# An antibody Fv against the co-chaperonin GroES

The binder covered an acidic surface of bacterial GroES, where a loop rich in aspartate and glutamate lay beside a short helix and neighbouring strands.

Target sequence: MKVRPLGSRLLIKPITEEKRTEGGIVLPDTAKEKPMKAEVIAVGNIEDSDIEINVGDKVIFSKYSGTEIKIEDEDYIIIDLDDILAKIED

Starting Fv: VH: QVQLVESGPALVKPTQTLTLTCSFSGFSLSDDVPRDSWIRQPPGKALEWLALIKENGRKFYSSSLKTRLTISKDTSKSQVVLTMTNMDPVDTATYYCARLYRSEDEGGRLGQLWGRGTLVTVSS VL: QPVLTQPPSASGTPGQRVTISCSGSSSNFKDSRVSWYQQVPGTAPKLLIYGSDKRASGVPDRFSGSKSATSASLAISGLQSEDEADYYCAALILGPDSSRVFGGGTKLTVL

The predicted pose of the binder on its target:
Amino acid sequence: MKVRPLGSRLLIKPITEEKRTEGGIVLPDTAKEKPMKAEVIAVGNIEDSDIEINVGDKVIFSKYSGTEIKIEDEDYIIIDLDDILAKIED
Amino acid sequence: QVQLVESGPALVKPTQTLTLTCSFSGFSLSDDVPRDSWIRQPPGKALEWLALIKENGRKFYSSSLKTRLTISKDTSKSQVVLTMTNMDPVDTATYYCARLYRSEDEGGRLGQLWGRGTLVTVSS
Amino acid sequence: QPVLTQPPSASGTPGQRVTISCSGSSSNFKDSRVSWYQQVPGTAPKLLIYGSDKRASGVPDRFSGSKSATSASLAISGLQSEDEADYYCAALILGPDSSRVFGGGTKLTVL
Repeated sequence: MKVRPLGSRLLIKPITEEKRTEGGIVLPDTAKEKPMKAEVIAVGNIEDSDIEINVGDKVIFSKYSGTEIKIEDEDYIIIDLDDILAKIED
Repeated sequence: QVQLVESGPALVKPTQTLTLTCSFSGFSLSDDVPRDSWIRQPPGKALEWLALIKENGRKFYSSSLKTRLTISKDTSKSQVVLTMTNMDPVDTATYYCARLYRSEDEGGRLGQLWGRGTLVTVSS
Repeated sequence: QPVLTQPPSASGTPGQRVTISCSGSSSNFKDSRVSWYQQVPGTAPKLLIYGSDKRASGVPDRFSGSKSATSASLAISGLQSEDEADYYCAALILGPDSSRVFGGGTKLTVL
């Protein structure tokens, strides 16, 4: 199944990092903050956007933004480009 | 012919609220309008972005002025309105509205129309 | 405070090619697309370039734009006397408080 975002939206896949206490205890999923990092999986109509975003880019997005969806048992987010805060460079 | 006209007071006193209206005429319903914006320019100085409203109704404001600004759009009147509170003499500027549009005839190439601007003087 | 920096002035003679630079001080400028505006004194600005390198509707092809990670450039080939104007770059700079900013402007004189 392929999902193509409409309008100035992106399909992103959150990059989930386990959060540890100083004692090395892994927090349960219900205690984790939502991921703020993601990979861009697909782009909508963003040719006119003020920000350069491409498939494969790693991004930081606004907390609690977008609509969560499941595709083939994997979690994704459809999010407006305006909720992207930064691109991550390596 | 497509036109944008800013209207509002030419003179306001410090602490008053400024309300500016941008009226659009001649736009076709077939034109795609990604956003409408307000920009100002103090005499002899650079342009400063104030606010924009997107076709989906999302609003964005200058970070330094956001507590003082409100933008709204009334499509039935073909108007975009800017309200700016607590005016100060440093806010004296020419205020412009602008419309970014996408032309389907040119493969989605963007164009932008600007009003002539309206000078607002803030003086005690 | 992220600032787009432009030279305050530039000049050329008719028929020449002139470039106007726009430098971004923020590391996030690398992710911005730049727009360029022309303002003839006493008139409203006019959009020339969007998306860093795309000409807006009605803009002659002698105007062009380019961008690197730290700067953008507007080029005007075949310079004409009517090109005498102020030129502004603009960009959205991502951050915790993303900001839309204009450069300080460049006054182009055609000699």

All structures were models, and whether a mutation strengthened, weakened or preserved binding was decided by calculation, without experiment. Numbering runs sequentially along each chain and follows no antibody scheme. Binder residues are marked VH or VL, and unmarked residues belong to GroES. Each variant was built on and compared with the reference, the leading design at that point, initially the starting Fv.

1. Variant VH K54E + VL R100Y behaved, in prediction, as a severely compromised binder. VH K54 in CDR-H2 had formed a salt bridge with D82, and VL R100 in CDR-L3 another with D50. The variant could not be placed reliably on the target. Reversing one positive charge and removing another probably suited this acidic surface poorly.

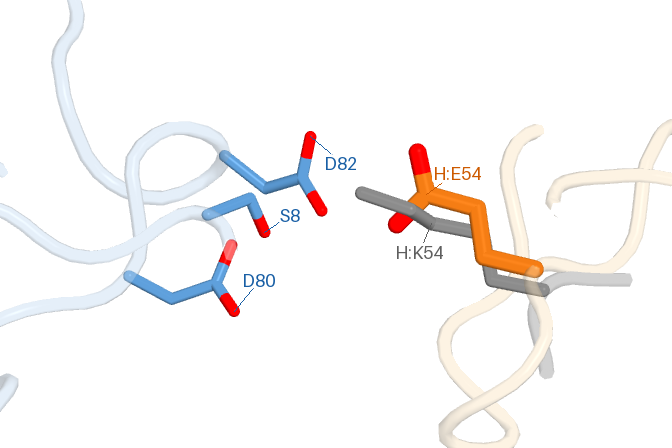
VH K54E near S8, D80 and D82, overlaid on the reference pose, with the old side chain gray, the new one orange and target residues blue. Throughout, dashed lines are the polar contacts of just the one model drawn; the text goes by what most predictions agree on, which may be fewer bonds.

2. With VH G108E, the binder was expected to bind about equally well. The CDR-H3 glycine had grazed D48, whereas the glutamate lay near the similarly charged E47. Any repulsion seemed cheap at this peripheral position. The reference was retained.

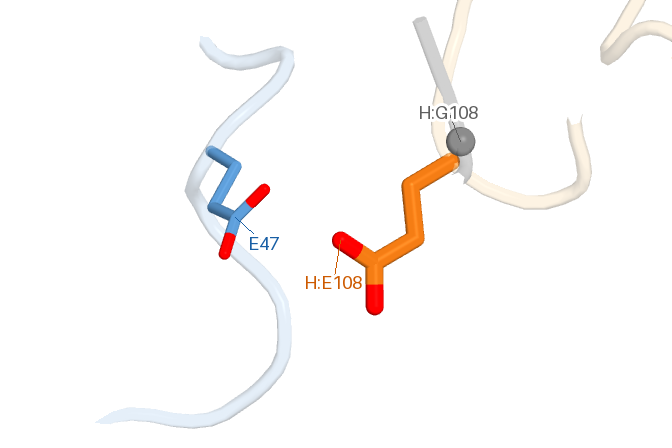
VH G108E beside E47.

3. The VL R33N + VL L94T variant, modelled with the target, was seemingly a weaker binder. VL R33 in CDR-L1 had hydrogen-bonded along the I46–D50 loop and formed a salt bridge with E52, while VL L94 in CDR-L3 had rested against I51 and L85. No dependable pose emerged. Either the shorter reach of asparagine or the smaller hydrophobic surface of threonine could have been responsible.

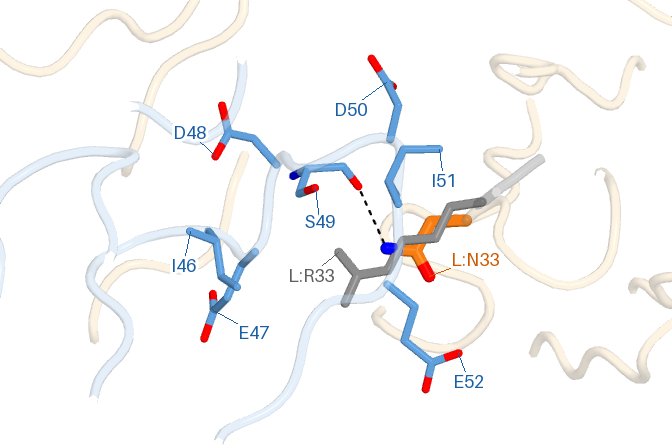
VL R33N at the loop from I46 to E52.

4. The binder with VH R58K + VL L92R was a stronger predicted hit and became the reference. In CDR-H2, the lysine preserved the salt bridge to D83. In CDR-L3, VL R92 kept the leucine's contacts with D50 and I51, added salt bridges to D50 and D82, and hydrogen-bonded to the backbone of L81, D82 and I84. Elsewhere, VH K54 gained contact with D80 and VH R35 lost its bridge to D50. Arginine's long stem and hydrogen-bonding tip plausibly suited this partly hydrophobic, partly acidic niche, although neither mutation was tested alone.

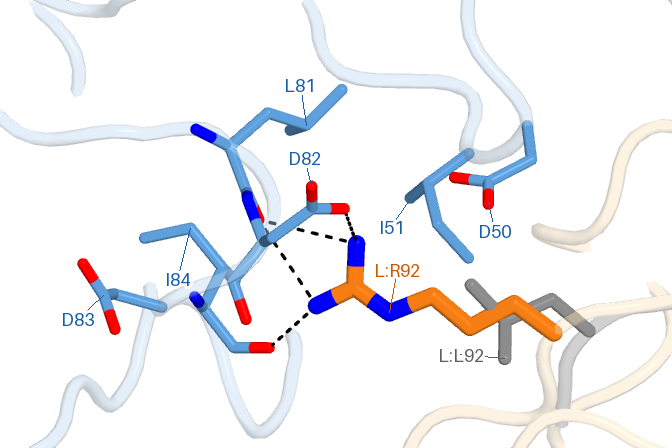
VL L92R among D50, I51 and L81 to I84.

5. Variant VL S32N + VL R100G behaved as a much poorer binder in the calculations and had no reliable pose. VL S32 in CDR-L1 had only brushed D50 and I51, but VL R100 by now bridged both D50 and D82. Losing that charge was the likelier cause, though crowding by asparagine could not be excluded.

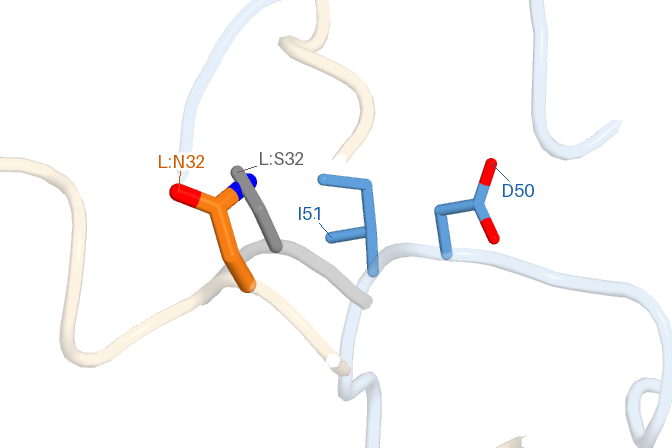
VL S32N beside D50 and I51.

6. With VH F60S, the binder was predicted to bind better, and this mutation was carried forward. The CDR-H2 phenylalanine had lain against D82 and D83, whereas serine donated a hydrogen bond to D82. A small hydroxyl group was presumably a better neighbour for carboxylates than an aromatic ring. The gain came despite the loss of the bridge between VL R92 and D50.

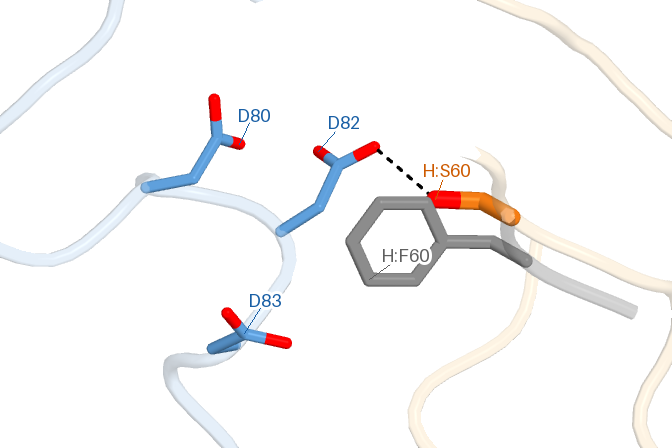
VH F60S near D80, D82 and D83.

7. The VH L110R + VL R33N variant appeared, as modelled, to be a far weaker binder. VH R110 in CDR-H3 kept the leucine's contact with D48 and added a salt bridge, but VH R102 and VL K54 lost theirs to that residue. VL N33 still held the backbone of S49 and D50, yet no longer bonded to I46 or E47, and met E52 with a hydrogen bond in place of a salt bridge. The new arginine seemed to displace existing partners while the grip on the loop loosened.

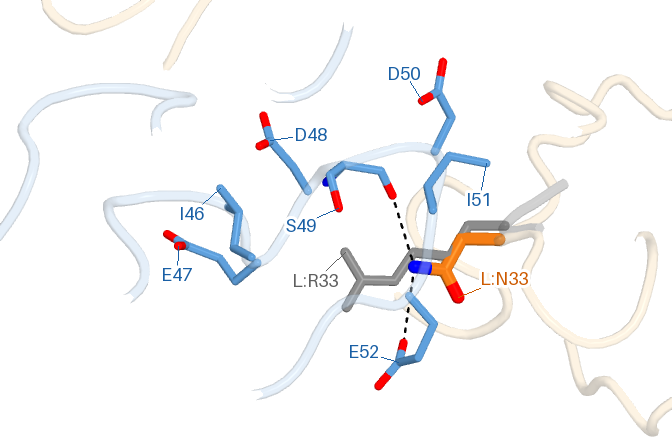
VL R33N alongside target residues I46 to E52.

8. The binder with VH R35E + VH D105S was computed to be a stronger hit and became the reference. VH R35 in CDR-H1 had by now only skimmed D50, and VH D105 in CDR-H3 had made no lasting contact. Neither replacement engaged the target persistently. VL R33 gained contact with E47 and gave up its bridge to E52. These contacts did not explain the improvement.

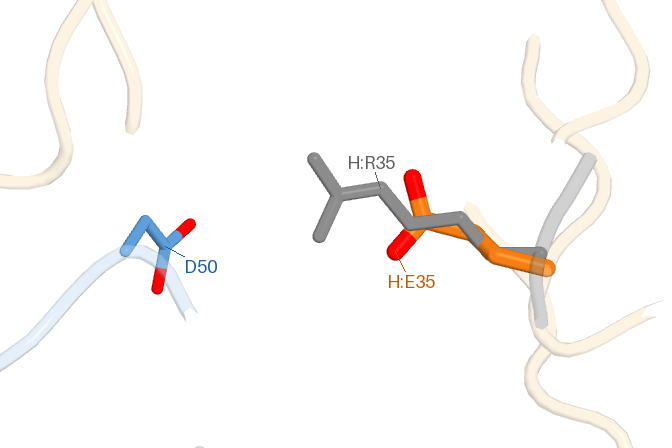
VH R35E near D50.

9. Variant VH G108F + VL R100H behaved as a badly compromised binder in the model. The phenylalanine found no stable partner, and histidine offered a hydrogen bond to D50 where arginine had bridged D50 and D82. VL R92 regained its bridge to D50 and VL K30 met E89, but CDR-H2 lost contacts with S8, R9 and D80. Histidine, shorter and mostly neutral, probably could not serve both aspartates.

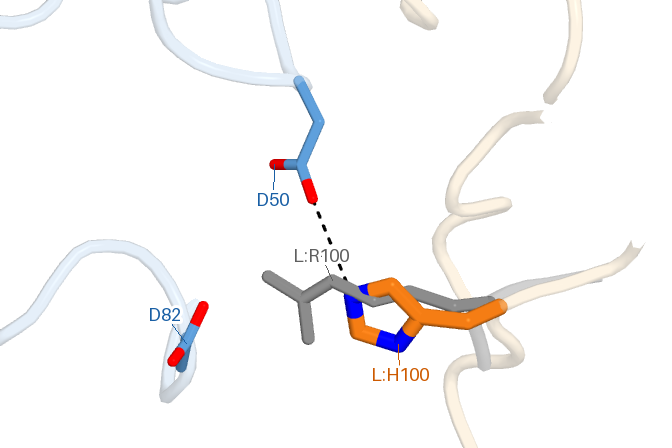
VL R100H with D50 and D82.

10. With VL S32D + VL S98R, the binder was expected to bind far worse, and its placement was uncertain. Both serines had lain at the edge of contact, VL S32 by D50 and I51, and VL S98 in CDR-L3 by I84 and L85. Aspartate may have repelled D50, and arginine may have been too bulky for its site.

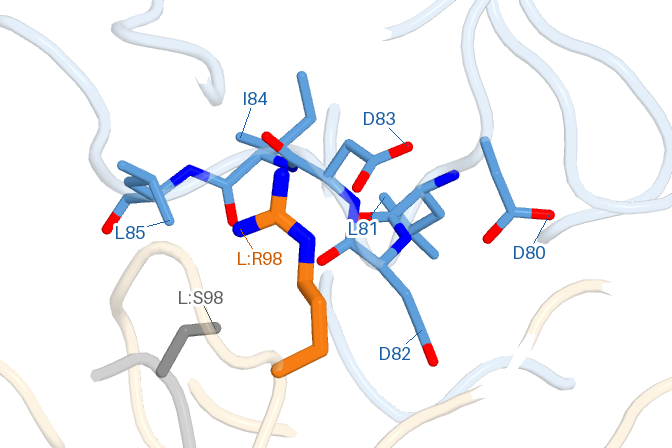
VL S98R near D80 to L85, superimposed on the reference pose.

11. The VL R33S variant, modelled with the target, was seemingly a much weaker binder, with no trustworthy pose. The arginine had hydrogen-bonded to the backbone of I46, E47 and S49 and lain against E47, D50 and E52. This single mutation isolated its importance. Serine, like asparagine earlier, presumably lacked the length and charge to span the acidic loop.

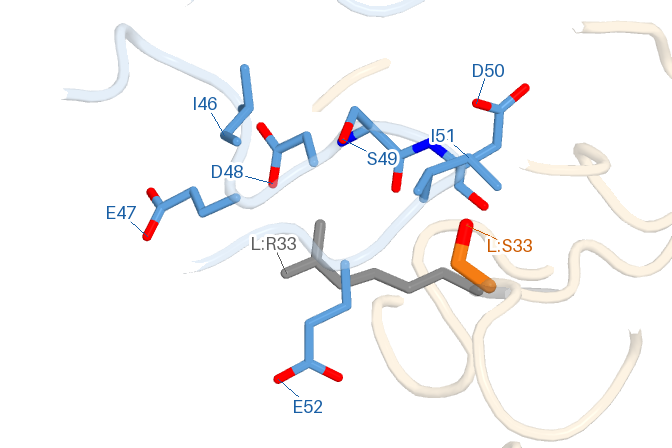
VL R33S at the I46–E52 loop, overlaid on the reference pose.

12. The binder with VL D31S + VL P96L was a far weaker predicted hit. In CDR-L1, serine kept the backbone hydrogen bond to E52 and removed a negative charge near E89, but reduced the salt bridge with K87 to a hydrogen bond. In CDR-L3, leucine lost the proline's slight contact with L85. VH K54 also let go of S8 and D80, although VL R92 recovered its bridge to D50. The lost charge pairing or an altered loop shape might have accounted for the decline.

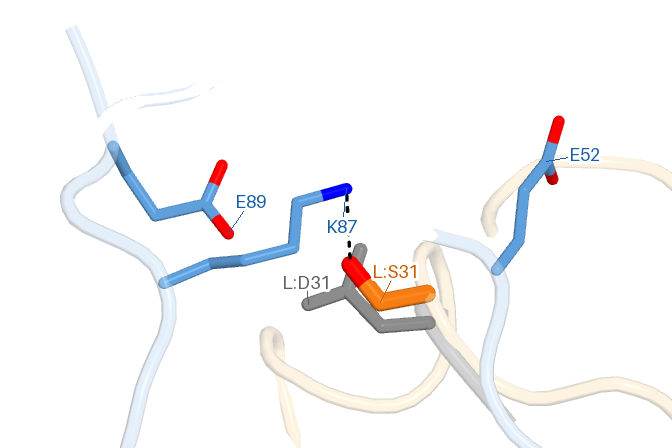
VL D31S with E52, K87 and E89.

13. Variant VL Y50E + VL G95W was predicted to behave as a greatly impaired binder and could not be positioned with confidence. The framework residue VL Y50 had leaned on D48, and VL G95 in CDR-L3 had formed a main-chain hydrogen bond with L85. Glutamate probably repelled D48, while tryptophan may have obstructed the close approach of the backbones.

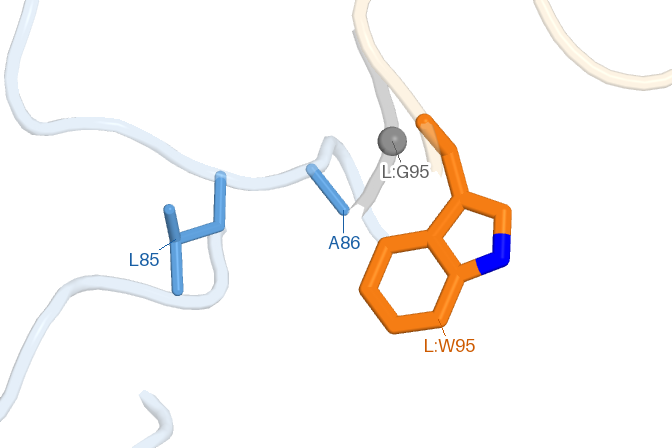
VL G95W beside L85 and A86, superimposed on the reference pose.

14. With VH G108L + VL R92F, computed binding was much worse. The leucine made no persistent contact. Phenylalanine still lay against D50 and I51 but lost the salt bridge to D82 and the hydrogen bonds to the backbone of L81, D82 and I84. VH K54 shifted from S8 and D80 towards D82. The result suggested that bulk without a polar tip was insufficient at VL 92, though the leucine may have contributed.

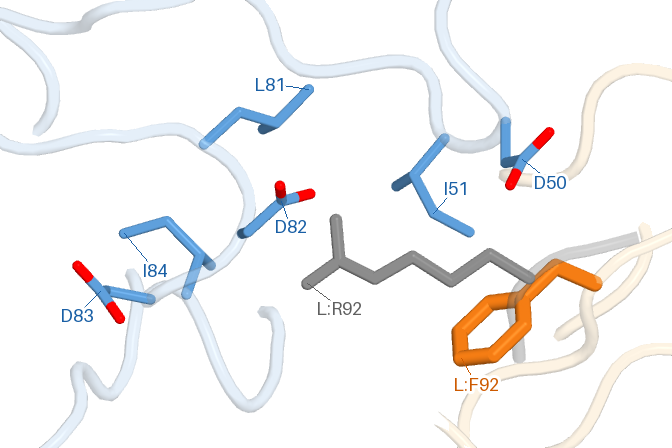
VL R92F among D50, I51 and L81 to I84.

15. The VH L110M + VL R100K variant appeared in the model to be a far weaker binder. Methionine made fuller contact with D48, but lysine held neither D50 nor D82. VL R92 bridged D50 again, while CDR-H2 lost contacts with S8, R9 and D80. Charge alone seemed insufficient at VL 100, perhaps because only arginine's broad guanidinium group could reach both aspartates. That position was never mutated alone, however.

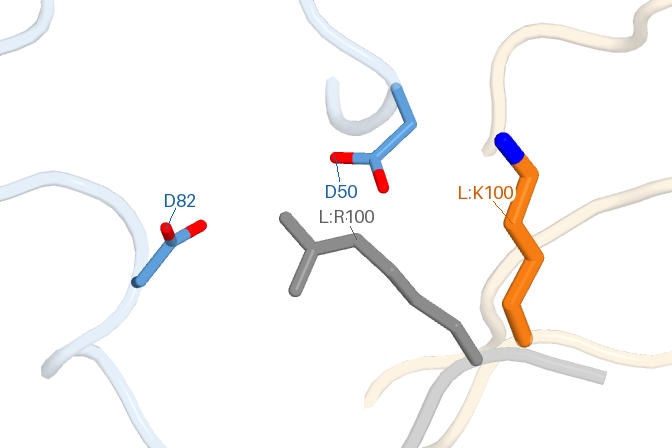
VL R100K near D50 and D82.

The best design overall was variant 8, which carried VH R35E + VH R58K + VH F60S + VH D105S + VL L92R. It had a confidently modelled interface and was predicted to bind far better than the starting Fv.

Final Fv: VH: QVQLVESGPALVKPTQTLTLTCSFSGFSLSDDVPEDSWIRQPPGKALEWLALIKENGKKSYSSSLKTRLTISKDTSKSQVVLTMTNMDPVDTATYYCARLYRSESEGGRLGQLWGRGTLVTVSS VL: QPVLTQPPSASGTPGQRVTISCSGSSSNFKDSRVSWYQQVPGTAPKLLIYGSDKRASGVPDRFSGSKSATSASLAISGLQSEDEADYYCAARILGPDSSRVFGGGTKLTVL

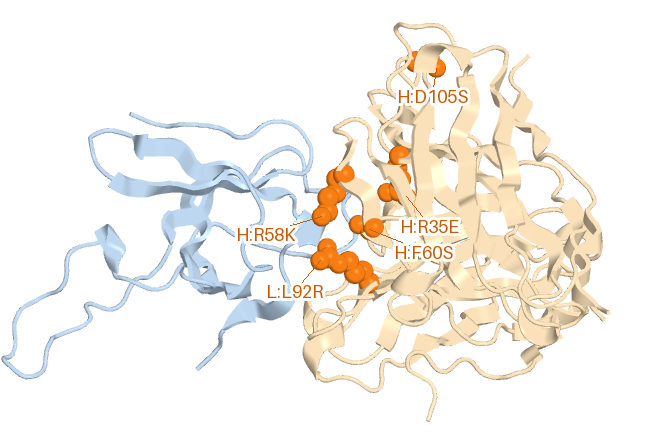
The final complex, with GroES pale blue, the Fv pale orange and side chains that differ from the start as orange spheres.

The predictions favoured long, positively charged hydrogen-bond donors facing the acidic surface: arginine at VL 33 along the I46–E52 loop, at VL 92 against the L81–I84 backbone, and at VL 100 between D50 and D82. Around D80, D82 and D83, the favoured arrangement had lysines at VH 54 and VH 58 and a small hydroxyl side chain at VH 60. VH R102, VL K54 and VL Y50 attended D48, VL D31 paired with K87, and VL L94 and VL G95 supplied hydrophobic and backbone contact at L85.

The predictions disfavoured shortening or neutralising the central arginines, and even lysine was suspect at VL 100. Paired mutations also cautioned against acids at VH 54, VL 32 or VL 50 and bulk at VL 95 or VL 98. Positive charge was favoured where it had a well-placed partner, while glutamate was tolerated at the peripheral VH 35 and VH 108.